The target is an ArnR1-like winged helix-turn-helix domain-containing protein from Nitrososphaera.

Target sequence (residues named without a prefix): MKNRSRMDIASAMLEIAQGGAIKTRIMYSAFISFPQLKEYLEILVDRGMLEYAPKEGVYRTTESGRRFLKTYKEVGQTLYPKESKITKITATTTTTTAAGLH

Starting antibody Fv (heavy chain H:, light chain L:, each numbered sequentially): VH: EVQLVESGGGLVQPGGSLRLSCAASGFTFSNDKMNWVRQAPGKGLEWVGEILPKDLDYTTHYAESVKGRFTISRDDSKNSLYLQMNSLKTEDTAVYYCAREVRIRQGGGFSLTTLDPWGQGTTVTVSS VL: DIVMTQTPLSLSVTPGQPASISCKSSQSLVDFFGYNKLNWVLQKPGQSPQRLIYEVSNRASGVPDRFSGSGSGTDFTLKISRVEAEDVGVYYCMQSLKGYTFGQGTKLEIK

Backbone model:
């Protein structure tokens, strides 16, 4: 199974949390371990890319997080113009040995 | 005014235990990562450990020199940070500071982090 | 473990003259988003530490603009364009990428 970049993991988490998501949904939908969840939540919250909404009990992507996603998508389009950017972002599904990413 | 005030320092024998407290005021304590930093007499600053906020499960991390002997905890209802020190060694003699890790918001919500404020410190002396 | 090395460890400066302190880390301090997690802390005589500069070059509130920070990766510098008597103390660089690690400190004195 091919490893995702750290940037791919962070982007997946930000994508999942755009409408608000609890920790477990972020973990399972991004296909990460609990230690990775803790690491990336700290990174993203500390930088203000995610925020915690205590009344709803969810993490939500901030304006800064959305700008990061936009920038990441634009870099991906520059580096991989032949590939679907939706496929690249949504490749948080199961196995990612897709030939199109190579 | 944002303030941190440490207390509970004193003289203790090697192998003994001591509990330090840090009282916080002037900010929403429950939102911030908190730290303990120490300074041995005539020496530089040394990080002791950190405790994350509730939304990150109060996760703690420690410097290797204190791991297994020191425990950081917090009580958000009392705006208080604690350091439980067990199996004390003479090398643990220091002034102990608490410090808040604050997120400084930039344009668009982007945050930079820093330690501010620091408390005044409390002195722990471990000697026979 | 990230080791922070400051040079010099002691600096004696005539008032009005510049001062420069180097801080080197054993590992890159570039975080996930490409920003450097290097900070400067000042401990004035008889006082607790106080923030000076955070994330390389951002001056804390109340820090005069004669203080500036620069650098990236593993190499960082604190400069004081014109040293004043109130600048005496010990300056620490501090990484905040993985826990915290402090440099040994640089004691600034007035000649």
């Amino acid at each position: 199974m091919k490893n995702r970049s750290r940037m791919d993991i962070a982007s997946a988490m930000l994508e999942i949390a755009q409408g608000g998501a609890i920790k477990t949904r972020i973990m399972y939908s991004a296909f990460i371990s609990f230690p990775q969840l803790k690491e990336y939540l700290e990174i993203l919250v500390d930088r203000g890319m995610l925020e915690y909404a205590p009344k709803e009990g969810v993490y939500r992507t901030t304006e800064s997080g959305r700008r990061f996603l936009k920038t990441y998508k634009e870099v991906g389009q520059t580096l991989y113009p032949k590939e679907s950017k939706i496929t690249k972002i949504t490749a948080t599904t199961t196995t990612t040995t897709a030939a199109g990413l190579h | 005014e944002v303030q941190l005030v440490e207390s509970g320092g004193g003289l203790v024998q090697p192998g003994g235990s001591l509990r330090l407290s840090c009282a916080a005021s002037g900010f929403t304590f429950s939102n911030d990562k908190m730290n303990w930093v120490r300074q041995a007499p005539g020496k530089g600053l040394e990080w002791v450990g950190e405790i994350l906020p509730k939304d990150l499960d109060y996760t703690t991390h420690y410097a290797e020199s204190v791991k297994g002997r020191f425990t950081i905890s917090r009580d958000d209802s009392k705006n208080s940070l604690y350091l439980q020190m067990n199996s004390l060694k003479t090398e643990d003699t220091a002034v102990y500071y608490c410090a808040r890790e604050v997120r400084i918001r930039q344009g668009g919500g982007f945050s930079l982090t820093t330690l501010d404020p620091w408390g005044q410190g409390t002195t722990v002396t471990v000697s026979s | 473990d990230i080791v922070m090395t400051q040079t010099p460890l002691s600096l004696s400066v005539t008032p009005g003259q510049p001062a420069s302190i180097s801080c080197k880390s054993s590992q890159s301090l570039v975080d996930f988003f490409g920003y450097n997690k290097l900070n400067w802390v000042l401990q004035k005589p008889g006082q607790s530490p106080q923030r000076l500069i955070y994330e390389v070059s951002n001056r804390a509130s109340g820090v005069p603009d004669r203080f500036s920070g620069s650098g990236s990766g593993t190499d960082f510098t604190l400069k004081i364009s014109r040293v004043e008597a109130e600048d005496v103390g010990v300056y620490y660089c501090m990484q905040s990428l993985k826990g915290y690690t402090f440099g040994q400190g640089t004691k600034l004195e007035i000649k």

Every structure and binding outcome here is computed, not measured.

The first mutant combines H:Leu52 to Ile, L:Asp31 to Thr and L:Lys37 to Phe, and by the model it is far less likely to bind than the starting design. Originally, H:Leu52 rests against target Glu42, while L:Asp31 forms a salt bridge with Arg47 and L:Lys37 sits near that same positive charge. Losing the bridge may outweigh any relief of repulsion, but the mutant cannot be placed reliably. The start remains the incumbent.

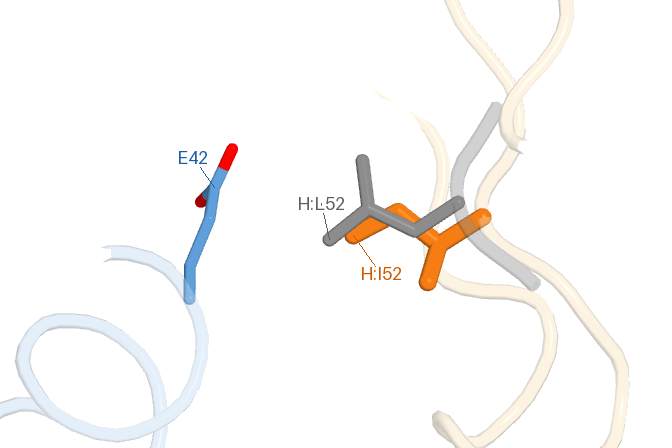
H:Leu52 to Ile beside Glu42, overlaid on the earlier pose, with the old side chain gray, the new orange and the target blue. Each close-up shows one of several predicted models, with close polar atoms joined by dashes; the text follows the consensus of the predictions, so the two can differ.

H:Thr59 to Ser with L:Tyr35 to Ala is predicted to be severely damaging. H:Thr59 only grazes Lys38, whereas L:Tyr35 lies against Arg47. Removing that ring seems the likelier cause, although there is no trustworthy complex to check.

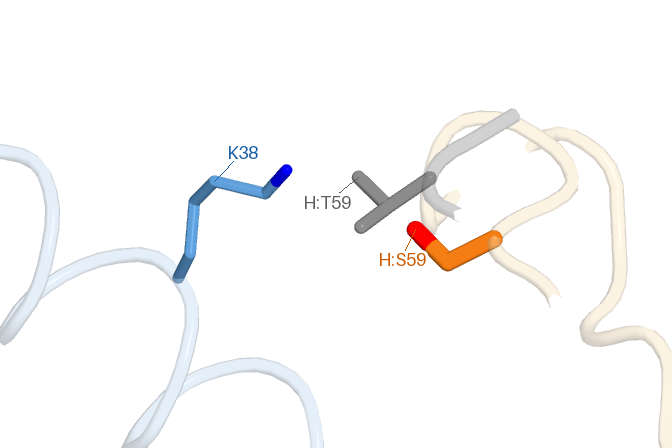
H:Thr59 to Ser near target Lys38.

Together, H:Pro53 to Tyr, H:Asp55 to Ala and L:Asp31 to Gln are expected to enhance affinity greatly, and this mutant becomes the incumbent. In CDR-H2, where proline made no steady contact, H:Tyr53 meets Val45 and hydrogen-bonds to Asp46 on a target helix. H:Ala55 keeps the Tyr52 contact and the backbone hydrogen bond to Tyr59, losing the one to Lys23. L:Gln31 exchanges the Arg47 salt bridge for a hydrogen bond and touches Ile43. Broader coverage of the helix may explain the gain.

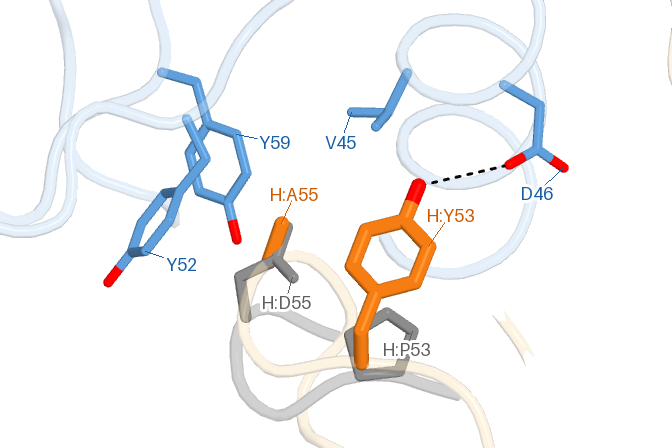
H:Asp55 to Ala and H:Pro53 to Tyr, with target Val45, Asp46, Tyr52 and Tyr59.

The mutant carrying H:Ala55 to Gln, H:Phe110 to Tyr and L:Gln31 to Tyr is far inferior by the score. All three enlarge interface residues: H:Ala55 adjoins Tyr52, H:Phe110 covers Arg47 and Met49, and L:Gln31 meets Ile43 and Arg47. Crowding is conceivable, but the model finds no dependable arrangement to show it.

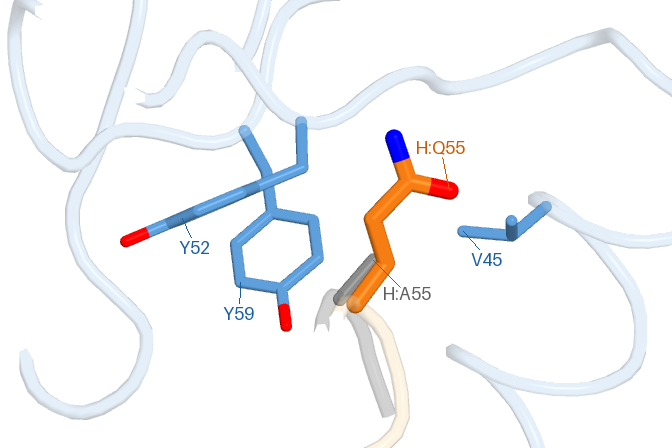
H:Ala55 to Gln among target Val45, Tyr52 and Tyr59.

H:Ala55 to Glu and L:Gln31 to Asp are predicted to be tolerated, without displacing the incumbent. H:Glu55 regains the backbone bond to Lys23 and leans on Tyr52 and Tyr59, while L:Asp31 restores the Arg47 salt bridge. Neighbouring residues lose packing against Tyr52, Val45 and Met7, perhaps cancelling the polar gains.

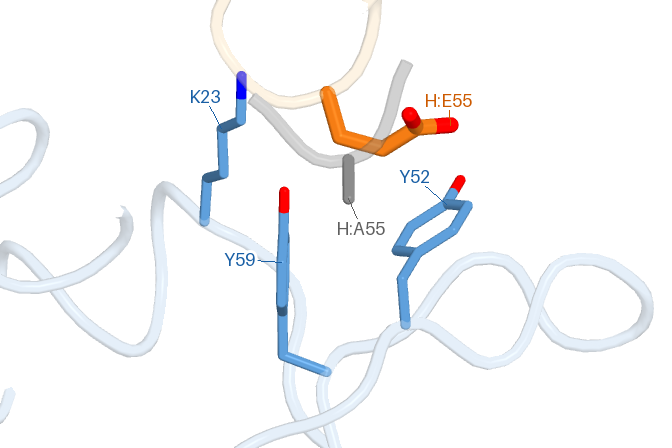
H:Ala55 to Glu with target Lys23, Tyr52 and Tyr59.

By the model, a mutant with H:Leu52 to Tyr, H:Thr59 to Tyr and H:Leu112 to Trp is much less likely to bind. The original residues just brush Glu42, Lys38 and Arg47, respectively, and the aromatic replacements yield no convincing complex. A light contact need not mean there is room for a ring.

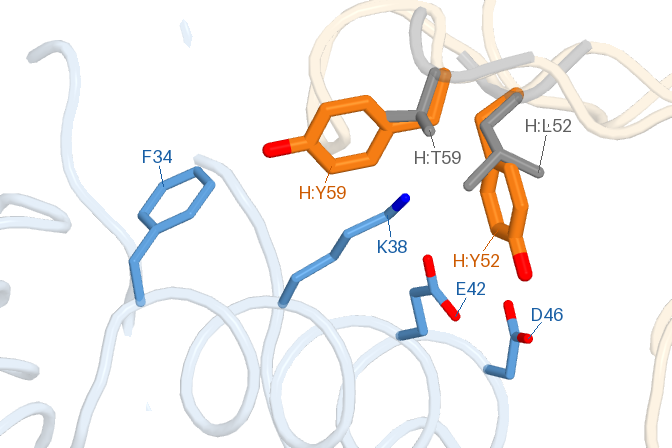
H:Thr59 to Tyr and H:Leu52 to Tyr, with target Phe34, Lys38, Glu42 and Asp46.

H:Lys54 to Leu, H:Leu115 to Phe and L:Phe33 to Leu give a mutant that is superior by the score, and all three carry forward. H:Leu54 retains the Tyr52 contact with an uncharged side chain that may suit the ring better. L:Leu33 keeps Met7 and Ile43 but releases Leu44, Met49 and Phe68, and H:Phe115 has no steady target partner. Elsewhere, H:Arg103 gains hydrogen bonds to the backbone of Val45 and Asp46. No single mutation can take the credit.

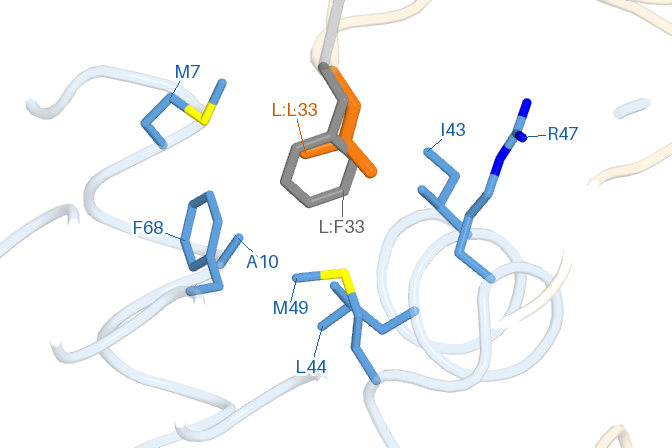
L:Phe33 to Leu amid target residues including Met7, Ile43, Leu44, Met49 and Phe68.

Pairing H:Phe110 to Trp with L:Tyr100 to Lys is expected to leave affinity about unchanged, so the incumbent stays. The larger CDR-H3 ring still covers Arg47 and reaches Met49 and Phe68, while the backbone bond to Arg47 passes to H:Ser111. This looks like an even exchange. Neither L:Tyr100 nor L:Lys100 steadily touches the target.

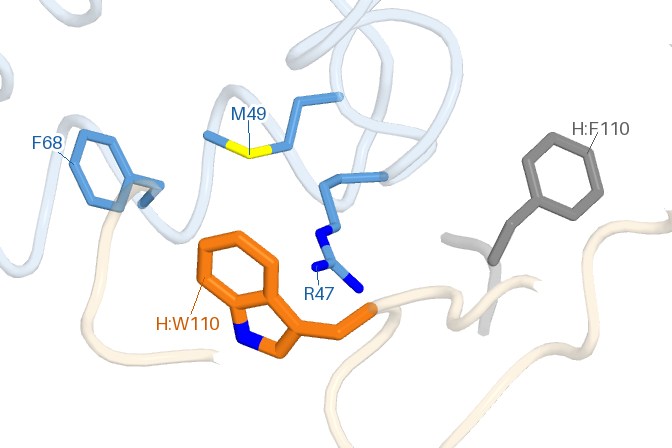
H:Phe110 to Trp by target Arg47, Met49 and Phe68, with the old binder overlaid on the new pose.

H:Val102 to Pro, H:Arg105 to Lys and H:Phe110 to Trp leave the score roughly level and are not retained. Here tryptophan reproduces the phenylalanine's packing against Arg47 and Gly48 and its backbone bond, suggesting that either ring serves. The other two positions make no lasting contact before or after.

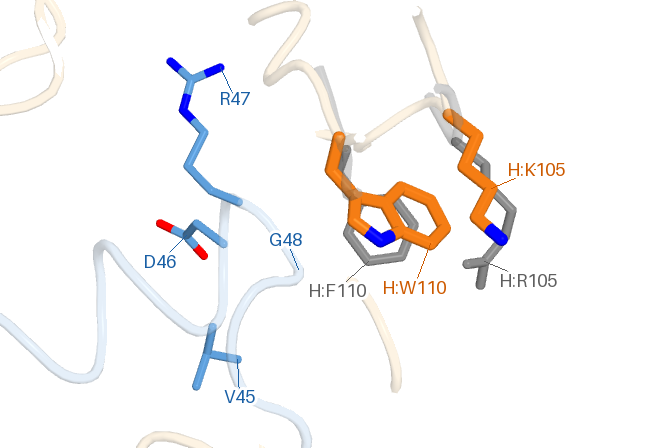
H:Phe110 to Trp and H:Arg105 to Lys, with target Val45, Asp46, Arg47 and Gly48.

The combination of H:Lys33 to His, H:Arg103 to Lys and L:Glu55 to Gln is expected to reduce affinity sharply. H:Lys33 bridges both Glu42 and Asp46, whereas histidine, usually neutral, only hydrogen-bonds to Glu42. H:Lys103 pairs with Glu42 instead of holding the Val45 and Asp46 backbone, and L:Gln55 loses the Arg47 salt bridge. The antibody adopts a different pose, suggesting that these charged groups jointly set its orientation.

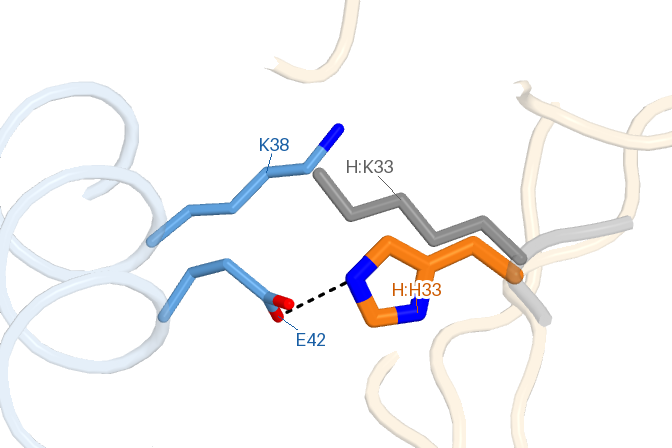
H:Lys33 to His near target Lys38 and Glu42, with the old binder overlaid on the new pose.

With H:Ser111 to Ile, H:Leu112 to His and L:Leu97 to Thr, the antibody is inferior by the score. H:Ile111 only skims Arg47, as serine does, and L:Thr97 makes no steady contact. H:His112 keeps leucine's contact with Asp46 but not Arg47. That loss, along with reduced light-chain packing against Ile43, may account for the decline.

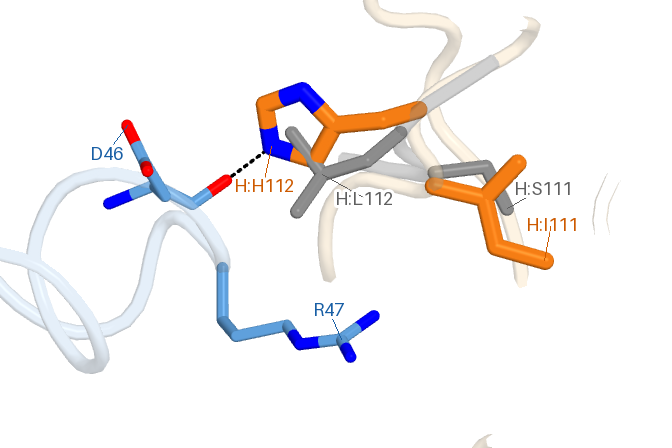
H:Leu112 to His and H:Ser111 to Ile beside target Asp46 and Arg47.

H:Tyr53 to Gln with L:Tyr100 to Lys is predicted to be advantageous, giving a new incumbent. H:Gln53 gives up the Asp46 hydrogen bond and scarcely reaches Val45, and L:Lys100 has no steady partner, so their own contacts do not explain the gain. The pose shifts, however, bringing H:Arg103 against Val45 and H:Phe110 against Met49 and Phe68. The benefit may therefore be indirect.

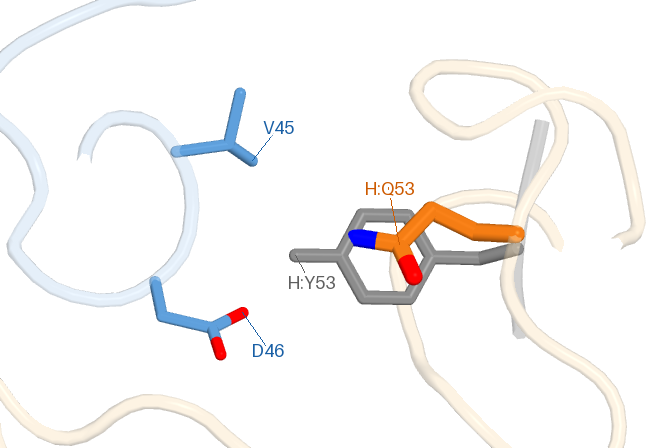
H:Tyr53 to Gln near target Val45 and Asp46.

Introducing H:Leu54 to Ala, H:Ala55 to Asp and L:Leu33 to Phe makes the antibody far less likely to bind, by the model. H:Ala54 loses Tyr52, while H:Asp55 adds charge without new contacts. L:Phe33 reaches Met7, Ile43, Leu44 and Met49 as well as leucine's Phe68, but H:Phe110 lets go of Phe68. More contacts at one position evidently need not improve the whole.

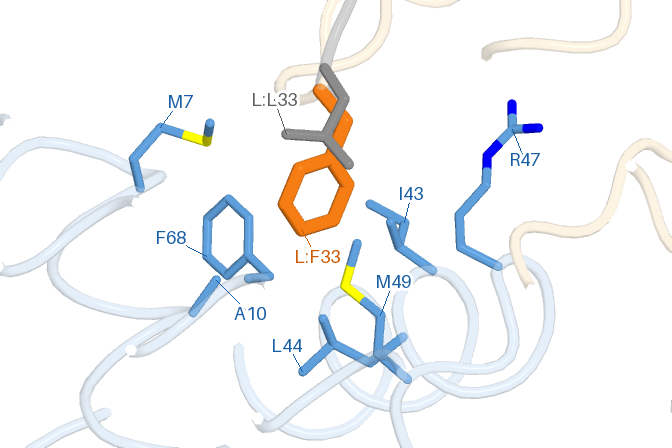
L:Leu33 to Phe with target residues including Met7, Ile43, Leu44, Met49 and Phe68.

H:Leu54 to Lys, again with H:Ala55 to Asp and L:Leu33 to Phe, is predicted to be strongly damaging. Lysine also loses Tyr52, and the two shared mutations repeat their contacts. Losing H:Leu54 is a plausible common cause, but it cannot be separated from those shared changes.

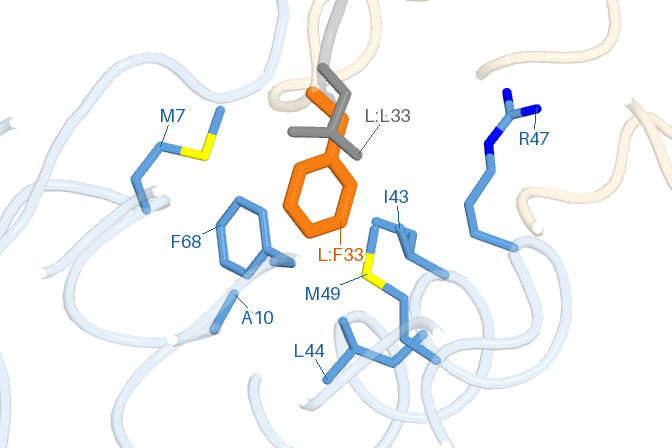
L:Leu33 to Phe in this mutant, surrounded by target residues including Met7, Ala10, Ile43, Arg47 and Phe68.

The best design overall is the incumbent, which is far superior to the start by the score. Its net mutations are H:Pro53 to Gln, H:Lys54 to Leu, H:Asp55 to Ala, H:Leu115 to Phe, L:Asp31 to Gln, L:Phe33 to Leu and L:Tyr100 to Lys, and its interface is confidently predicted.

Its sequence: VH: EVQLVESGGGLVQPGGSLRLSCAASGFTFSNDKMNWVRQAPGKGLEWVGEILQLALDYTTHYAESVKGRFTISRDDSKNSLYLQMNSLKTEDTAVYYCAREVRIRQGGGFSLTTFDPWGQGTTVTVSS VL: DIVMTQTPLSLSVTPGQPASISCKSSQSLVQFLGYNKLNWVLQKPGQSPQRLIYEVSNRASGVPDRFSGSGSGTDFTLKISRVEAEDVGVYYCMQSLKGKTFGQGTKLEIK

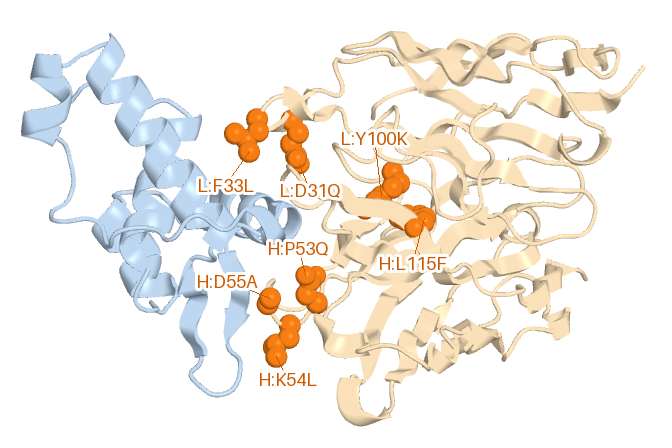
The whole final complex, with the target pale blue, the binder pale orange and side chains that differ from the start as orange spheres.

The predictions favor a binder that complements the charges on the helix bearing Glu42, Asp46 and Arg47. Positive H:Lys33 pairs with both acids, and H:Arg103 holds the Val45 backbone. Arg47 takes a negative partner in L:Glu55, hydrogen bonds from L:Gln31 and the H:Ser111 backbone, and rings from L:Tyr35 and H:Phe110, where tryptophan is also tolerated. Acidic H:Asp57 pairs with Lys23.

Around this core, they favor nonpolar side chains: H:Leu54 and H:Ala55 at Tyr52, H:Leu56 at Leu41 and Val45, L:Phe32 at Met7, Ala10 and Ile43, and L:Leu33 at Phe68. The changes to avoid, each seen only in combination, are disturbing the charged anchors, stripping the L:Tyr35 ring, replacing H:Leu54, and putting bulky aromatics in place of H:Leu52, H:Thr59 and H:Leu112.